User: The target is a DUF2141 domain-containing protein from Sphingomonadales: MTITIAGLRNDKGVVQYCAAPRGSAFPDCEGTGVISGSVPISGQSATITLPRLANGEWAIAVFHDRNANGELDTFAGIPREGYGFSRNPGFRPRAPRFDEAVIELAGNANIDIRMRYLF
The starting nanobody is: EVQLVESGGGLVQPGGSLRLSCTTSTSLDYIYAMGWYRQAPGKQRELVASITIFFPKKYADSMKGRFTISRDNARNTVFLEMNNLTTEDTAVYYCNALPFLESGGVGQYWGQGTQVTVSS

This is the structural model for those sequences.
């Protein structure tokens, strides 16, 4: 699976990601069976490659972690990170459900995710 | 509108522990981020810890390893577990919430604060 991230506000920090199988606590990326990691940002985009992902149903979440070096952004009081999900679900004033982001992986897949920023 | 109620503050000896709670009037699924802030007399309010619906927990460097933020979605509650407290941790601790707005973006709400006093 290859995931292309577009709409990054800047190239500071990294993109953190998780791929969550059905039955996980999506979008919570701390559950069993969740594949996670980080990738660098180039220009206003990033690429995530997951070549060994099992076939089946997955939901992908990505985060623009501006403070990859561990410092909190206290200037605005709360972290101002961007996020995105597989299938690019429209805005809802809540967390997306697994079924709103689910993709079926059968062999190779190319997934485009657009970043959203609330601030 | 989101209402926030803090509890769990009090007086504790140095080296002691406290657990702060912040209960919201709405499901945490509708809240992008929650945080704990503190303000000591004569100082600016500072972030202690935050948790978002999407990202890992974040902590100020001075609280690293001593404080833990967590949430219980079933009880609409965010916790701050504070260990190995020192007199420098004496402050009013405030809960903060950034709920999603239907128009996009987030709101901001503060609790009334709960006093933590660390003294021998």
């Amino acid at each position: 699976m290859t995931i292309t991230i577009a709409g990054l506000r800047n190239d500071k920090g990294v993109v953190q990601y998780c791929a969550a199988p059905r039955g996980s606590a999506f979008p919570d990326c701390e559950g069993t069976g969740v594949i996670s990691g980080s990738v660098p940002i180039s220009g206003q985009s990033a690429t995530i490659t997951l070549p060994r992902l099992a076939n089946g149903e997955w939901a992908i979440a990505v985060f623009h972690d501006r403070n990859a070096n561990g410092e909190l952004d206290t200037f605005a009081g709360i972290p101002r990170e961007g996020y995105g999900f597989s299938r690019n679900p429209g805005f809802r004033p809540r967390a997306p459900r697994f079924d709103e982001a689910v993709i079926e992986l059968a062999g190779n897949a190319n997934i485009d995710i657009r970043m959203r920023y609330l601030f | 509108e989101v209402q926030l109620v803090e509890s769990g503050g009090g007086l504790v000896q140095p080296g002691g522990s406290l657990r702060l709670s912040c209960t919201t009037s709405t499901s945490l699924d509708y809240i992008y981020a929650m945080g704990w802030y503190r303000q000591a007399p004569g100082k600016q309010r500072e972030l202690v810890a935050s948790i978002t619906i999407f990202f890992p927990k974040k902590y100020a460097d001075s609280m690293k390893g001593r404080f833990t933020i967590s949430r219980d979605n079933a009880r609409n509650t965010v916790f701050l577990e504070m260990n190995n407290l020192t007199t420098e941790d004496t402050a009013v601790y405030y809960c903060n919430a950034l709920p999603f707005l239907e128009s996009g973006g987030v709101g901001q709400y503060w609790g009334q604060g709960t006093q933590v006093t660390v003294s021998s």
Where do they meet?

Expert: Each chain is numbered sequentially, without antibody numbering. The binder's CDR2 lies against the target's strand residues F63, Y83 and F85, with binder K58 forming salt bridges to target D65 and E81. CDR1 meets target E81, Y83, R94 and A95, while CDR3 reaches target loop residues including I78, F91, P93 and L118. The structures here are computed, so every effect on binding is a prediction, not a measurement.

User: Is the variant with T52I, in CDR2, expected to bind less well than the start?

Expert: No, better binding is predicted. Threonine has no lasting contact, whereas isoleucine rests against target F63 and E81, probably giving that aromatic ring a better nonpolar partner. T52I is carried forward.

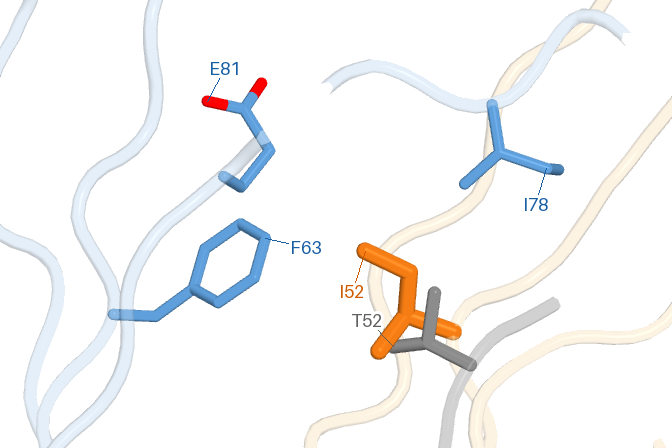
T52I with target F63, I78 and E81; close-ups show the old side chain gray, the new one orange and target residues blue. Dashes in these pictures mark polar contacts in a single prediction; some don't hold up in repeat predictions, and the text doesn't count them.

User: True or false: relative to the best design so far, Y32I, F54V and L98Q are predicted to favor binding.

Expert: False; they are predicted to disfavor it strongly. Y32 in CDR1 normally meets target Y83, L118 and F119, F54 in CDR2 meets P27, Y83, F85 and A95, and L98 in CDR3 meets F75, A76 and I78. The variant cannot be placed reliably. Removing two rings and making a leucine polar may sacrifice too much hydrophobic contact.

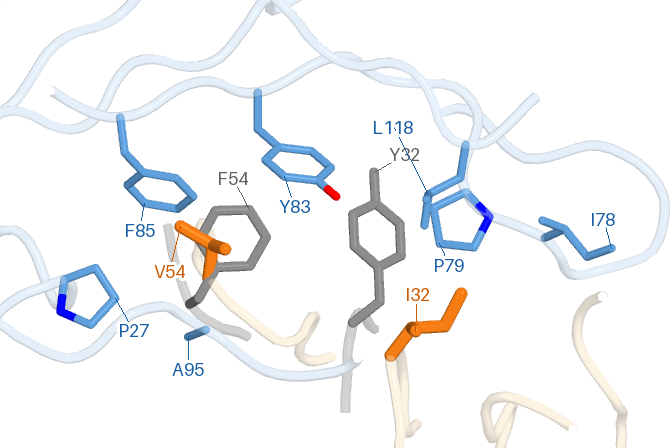
F54V and Y32I with target P27, I78, Y83, F85, A95 and L118.

User: Is L101I, in CDR3, predicted to be a gain-of-affinity substitution?

Expert: No, predicted affinity falls sharply, and no reliable binding arrangement emerges. L101 only grazes target F91 and P93, so its contacts do not explain this. Branching nearer the backbone might disturb the loop.

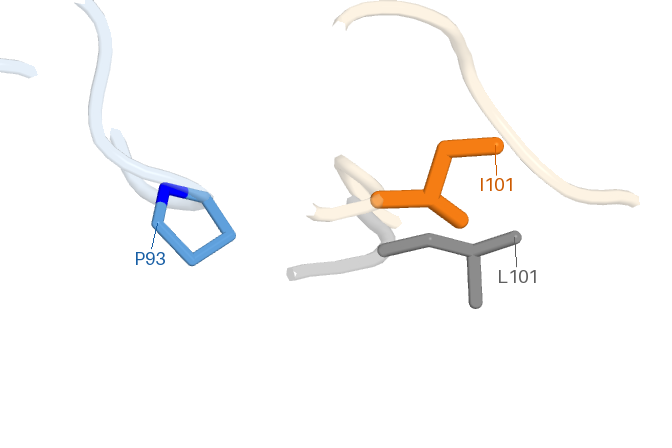
L101I with target P93.

User: In what direction, if any, would F54L, L98I and L101R move predicted binding?

Expert: Downward, in the prediction. L54 keeps target P27, Y83 and F85 but loses A95. I98 keeps target I78 and trades F75 and A76 for P79, while R101 remains peripheral, like the leucine. Reduced nonpolar coverage may matter, but the substitutions cannot be judged separately.

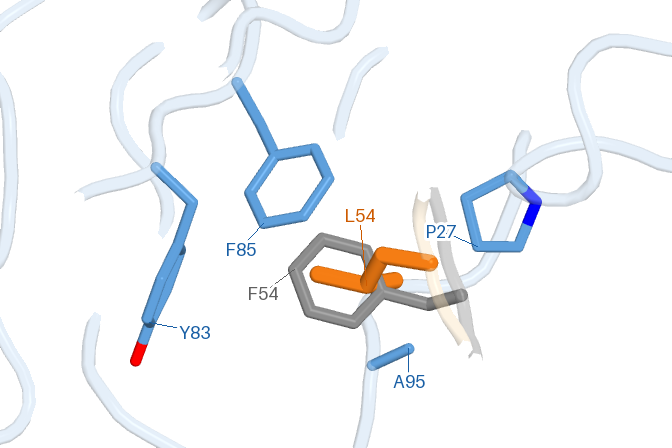
F54L with target P27, Y83, F85 and A95.

User: Is the variant with I53F, in CDR2, expected to bind less well than the best design so far?

Expert: Yes, weaker binding is predicted. I53 has no stable contact, and phenylalanine merely brushes target D28. The binder shifts, losing the salt bridge from its K57 to target D65 and the hydrogen bond from its Y59 to target E81. The ring apparently gains too little to compensate.

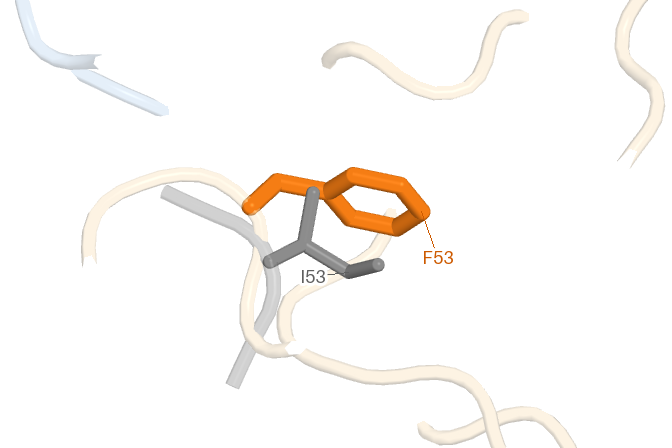
I53F, with no target residue near enough to draw.

User: True or false: P56V in CDR2, with F100W and V106L in CDR3, is predicted to favor binding.

Expert: True, according to the predictions. P56 only skirts target residues 28 to 30, whereas valine contacts Q16 and F63. W100 keeps the phenylalanine's contacts with target F91, P93, R94 and L118, adds A95, and hydrogen-bonds to Y83, which phenylalanine's side chain cannot do. Position 106 exchanges target F75 and F119 for P79 and L118. The binder also repositions, bringing its I53 onto target F63 and Y83. All three substitutions are kept and share the credit.

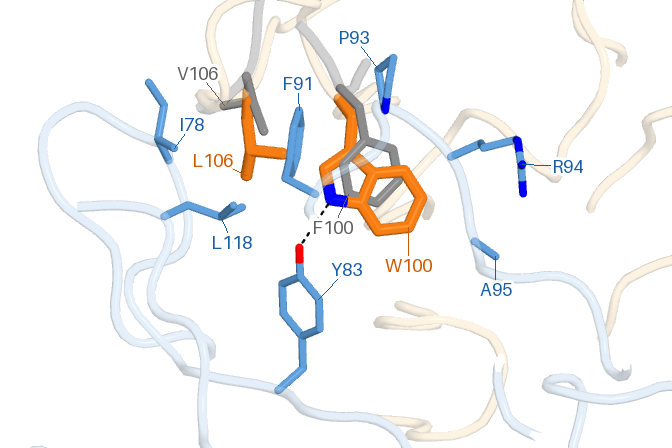
F100W and V106L with target I78, Y83, F91, P93, R94 and L118.

User: Does G104S, in CDR3, raise predicted affinity?

Expert: No, a large loss is predicted. Glycine sits marginally against target F91 and L118, and serine makes no lasting contact. Binder W100 loses its hydrogen bond to target Y83, and both W100 and L106 leave target L118. The loop may need glycine's backbone freedom to position these neighbors.

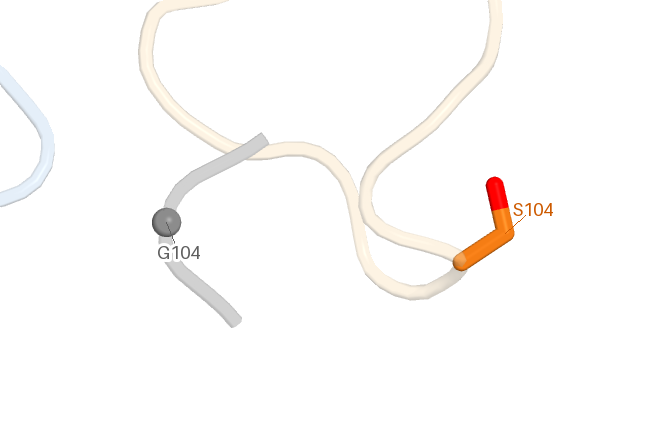
G104S, with the old binder overlaid on the new pose and no target residue near enough to draw.

User: Which way, if any, would I52V, K58Y and L106V move computed binding?

Expert: Downward, by prediction. V52 retains target F63 and L72, and V106 swaps target P79 for I78. Y58 spreads across target F63 and residues 70 to 72, but replaces the salt bridge to D65 with a hydrogen bond. Binder F55 and V56 also leave target Q16. Broader contact may not repay the lost charge pair and shortened side chains.

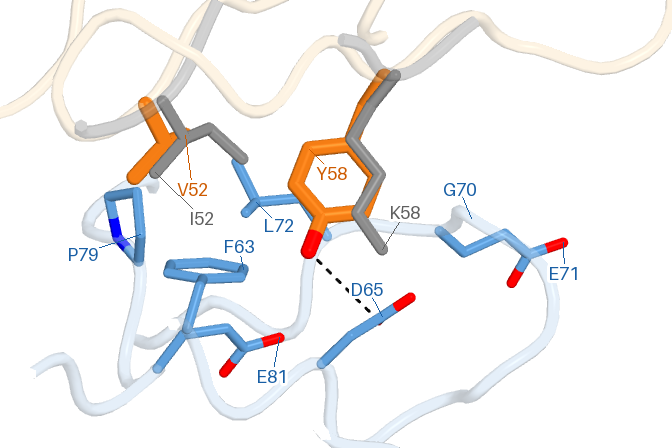
K58Y and I52V with target F63, D65, G70, E71 and L72.

User: Is the variant with L98M, E102M and Q108M, all in CDR3, expected to bind less well?

Expert: Yes, it is predicted to bind more weakly. M98 touches target P79 as leucine does, position 102 moves from the fringe of target F91 and P93 onto I78 and P79, and position 108 loses a faint contact with target G77. Binder W100 loses target F91, L118 and the Y83 hydrogen bond, suggesting an unfavorable loop rearrangement.

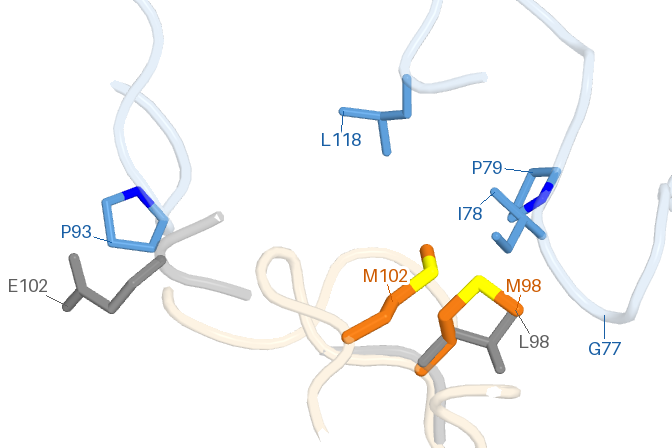
L98M and E102M with target G77, I78, P79, P93 and L118.

User: True or false: S50A and I53F in CDR2, with Q108E in CDR3, are expected to favor binding.

Expert: True, according to the predictions, and all three are carried forward. Alanine contacts target I78, where serine has no steady partner. F53 keeps the isoleucine's target F63, Y83 and F85 and adds A61 and V62. Position 108 stays peripheral, now near target R80. Binder Y32 gains target F63, R80 and a hydrogen bond to the P79 backbone.

I53F alone lowers predicted binding in the earlier background. Here position 53 already faces the aromatic patch, which may explain why a ring fits, though its contribution is not isolated.

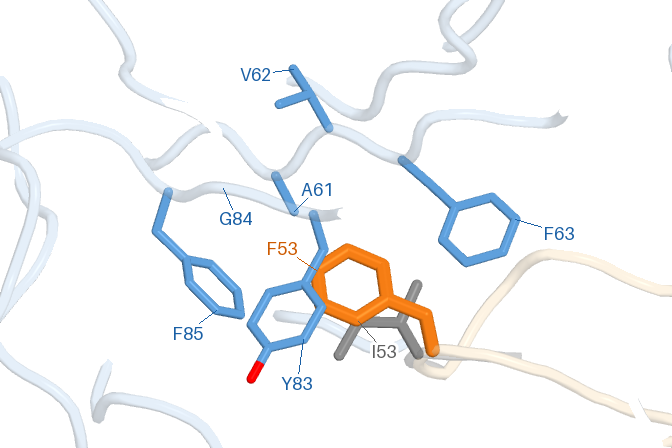
I53F with target A61, V62, F63, Y83, G84 and F85.

User: Do D29L in CDR1, V56F and L98F bring a predicted gain in affinity?

Expert: No, predicted affinity drops steeply. L29 preserves the backbone hydrogen bond to target A95, F56 keeps target Q16 and F63, and F98 extends from target I78 to G77 and P79. However, binder Y32 loses target F63, R80 and its bond to the P79 backbone. The added bulk may displace it.

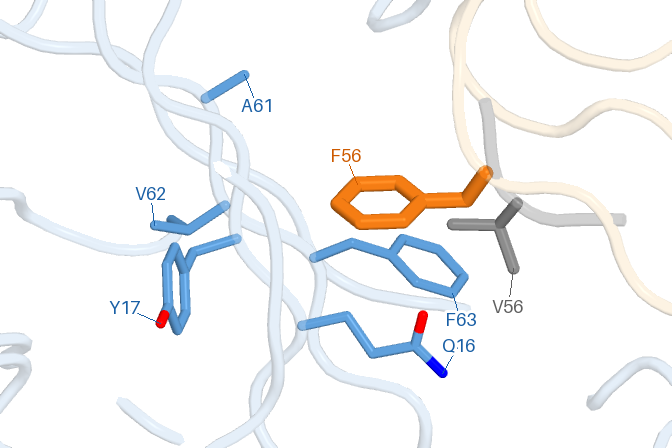
V56F with target Q16, Y17, A61, V62 and F63.

User: In what direction, if any, would D29P, A33V and L98I move predicted binding?

Expert: Far downward in the prediction, with no dependable placement on the target. D29 normally bonds to the backbone of target A95, while A33 in CDR1 and L98 both touch target I78. Proline restricts the backbone and lacks an amide hydrogen, and the branched replacements could crowd I78. Any of these could contribute.

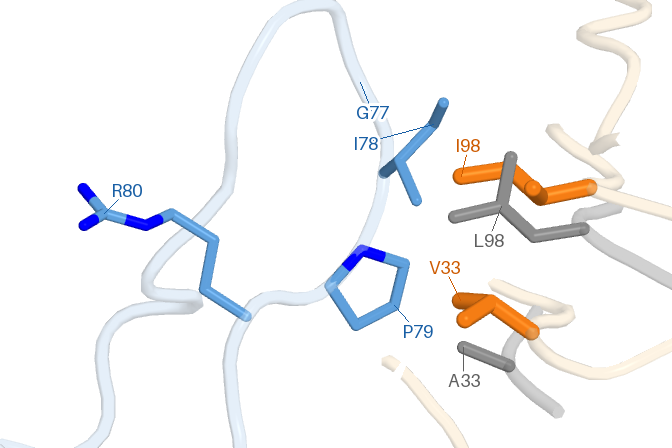
L98I and A33V with target G77, I78, P79 and R80.

User: Is the variant with Y59I, in CDR2, expected to bind less well?

Expert: No, comparable binding is predicted. Either side chain only skims target L72, so the ring seems dispensable here. The best design so far keeps Y59.

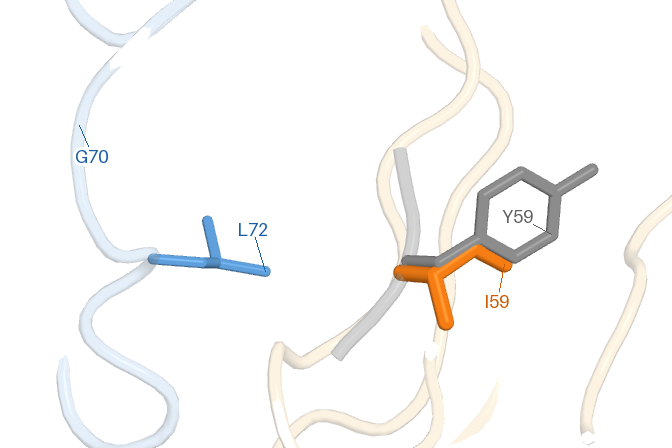
Y59I with target G70 and L72.

User: True or false: V56P is expected to favor binding.

Expert: False; it is predicted to disfavor binding greatly. Restoring proline keeps target F63 but loses Q16, and binder Y32 and I52 both leave F63. This isolates valine's value in the present design, perhaps because proline forces CDR2 into a less suitable shape.

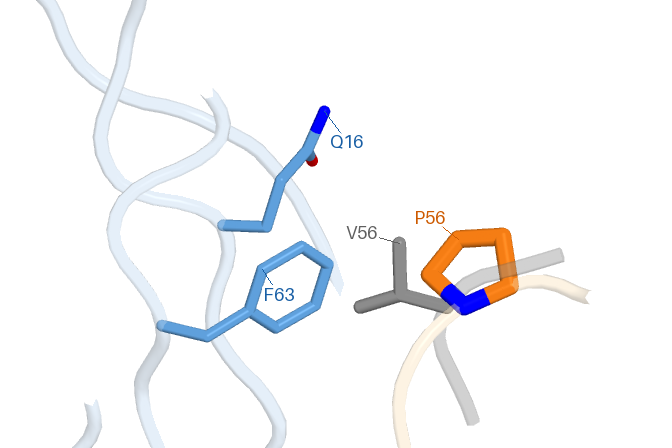
V56P with target Q16 and F63.

User: Do F55A, K57E and Y59W, all in CDR2, raise computed affinity?

Expert: No, they reduce predicted affinity. Alanine gives up the contacts of F55 with target Q16, Y17, C18 and C29. Position 57 has no steady partner with either charge, while W59 gains backbone hydrogen bonds to target G70 and L72. Binder Y32 and F53 also leave target F63. Losing the F55 ring is a plausible but unisolated cause.

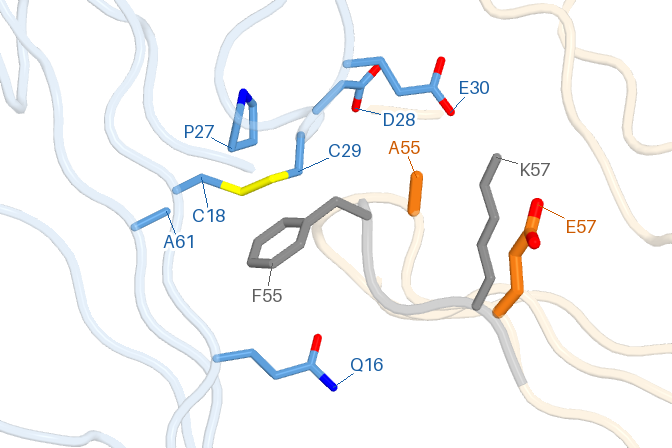
F55A and K57E with target Q16, C18, P27, D28, C29 and E30.

User: Which way, if any, would F53A, W100I and G104E move predicted binding?

Expert: Steeply downward, as modeled. A53 retains only target F63 from the patch that phenylalanine covers. I100 touches target F91, P93 and L118 but loses R94 and Y83, including the hydrogen bond. E104 gains firmer contact with target F91 but gives up glycine's flexibility. Each change could plausibly hurt.

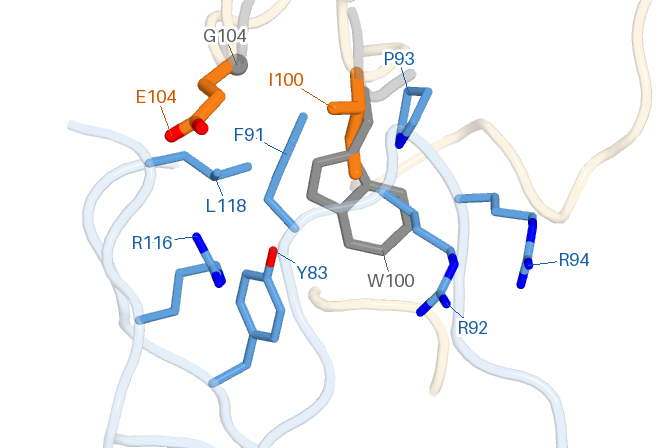
W100I and G104E with target Y83, F91, P93, R94 and L118.

User: Which design is best overall, and what does this target want?

Expert: The best carries S50A, T52I, I53F, P56V, F100W, V106L and Q108E. It is predicted to bind far better than the start, with a confidently modeled interface.
Its sequence is: EVQLVESGGGLVQPGGSLRLSCTTSTSLDYIYAMGWYRQAPGKQRELVAAIIFFFVKKYADSMKGRFTISRDNARNTVFLEMNNLTTEDTAVYYCNALPWLESGGLGEYWGQGTQVTVSS

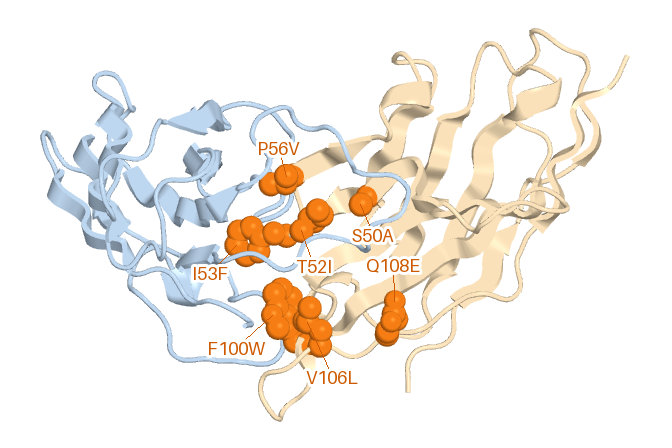
The final complex, with the target pale blue, the binder pale orange and side chains that differ from the start as orange spheres.

The predictions favor a hydrophobic CDR2 around target F63, Y83 and F85. Single substitutions support binder I52 and V56. Evidence for the rings at binder positions 53 to 55 comes from grouped changes, and F53 appears to depend on its surroundings.

They also favor binder W100 against target F91, P93 and R94, hydrogen-bonded to Y83, along with binder Y32 bonding to the target backbone and a positive K58 facing target D65. Modest nonpolar side chains, binder A33, A50 and L98, surround target I78, while binder L106 meets target R80 and L118. Position 59 tolerates losing its ring.

The predictions argue against returning proline to binder position 56, stripping the central aromatics, or casually replacing G104 or L101, which seem to shape CDR3 despite little direct contact. New contacts tend not to help when binder Y32 or W100 loses its hold in exchange.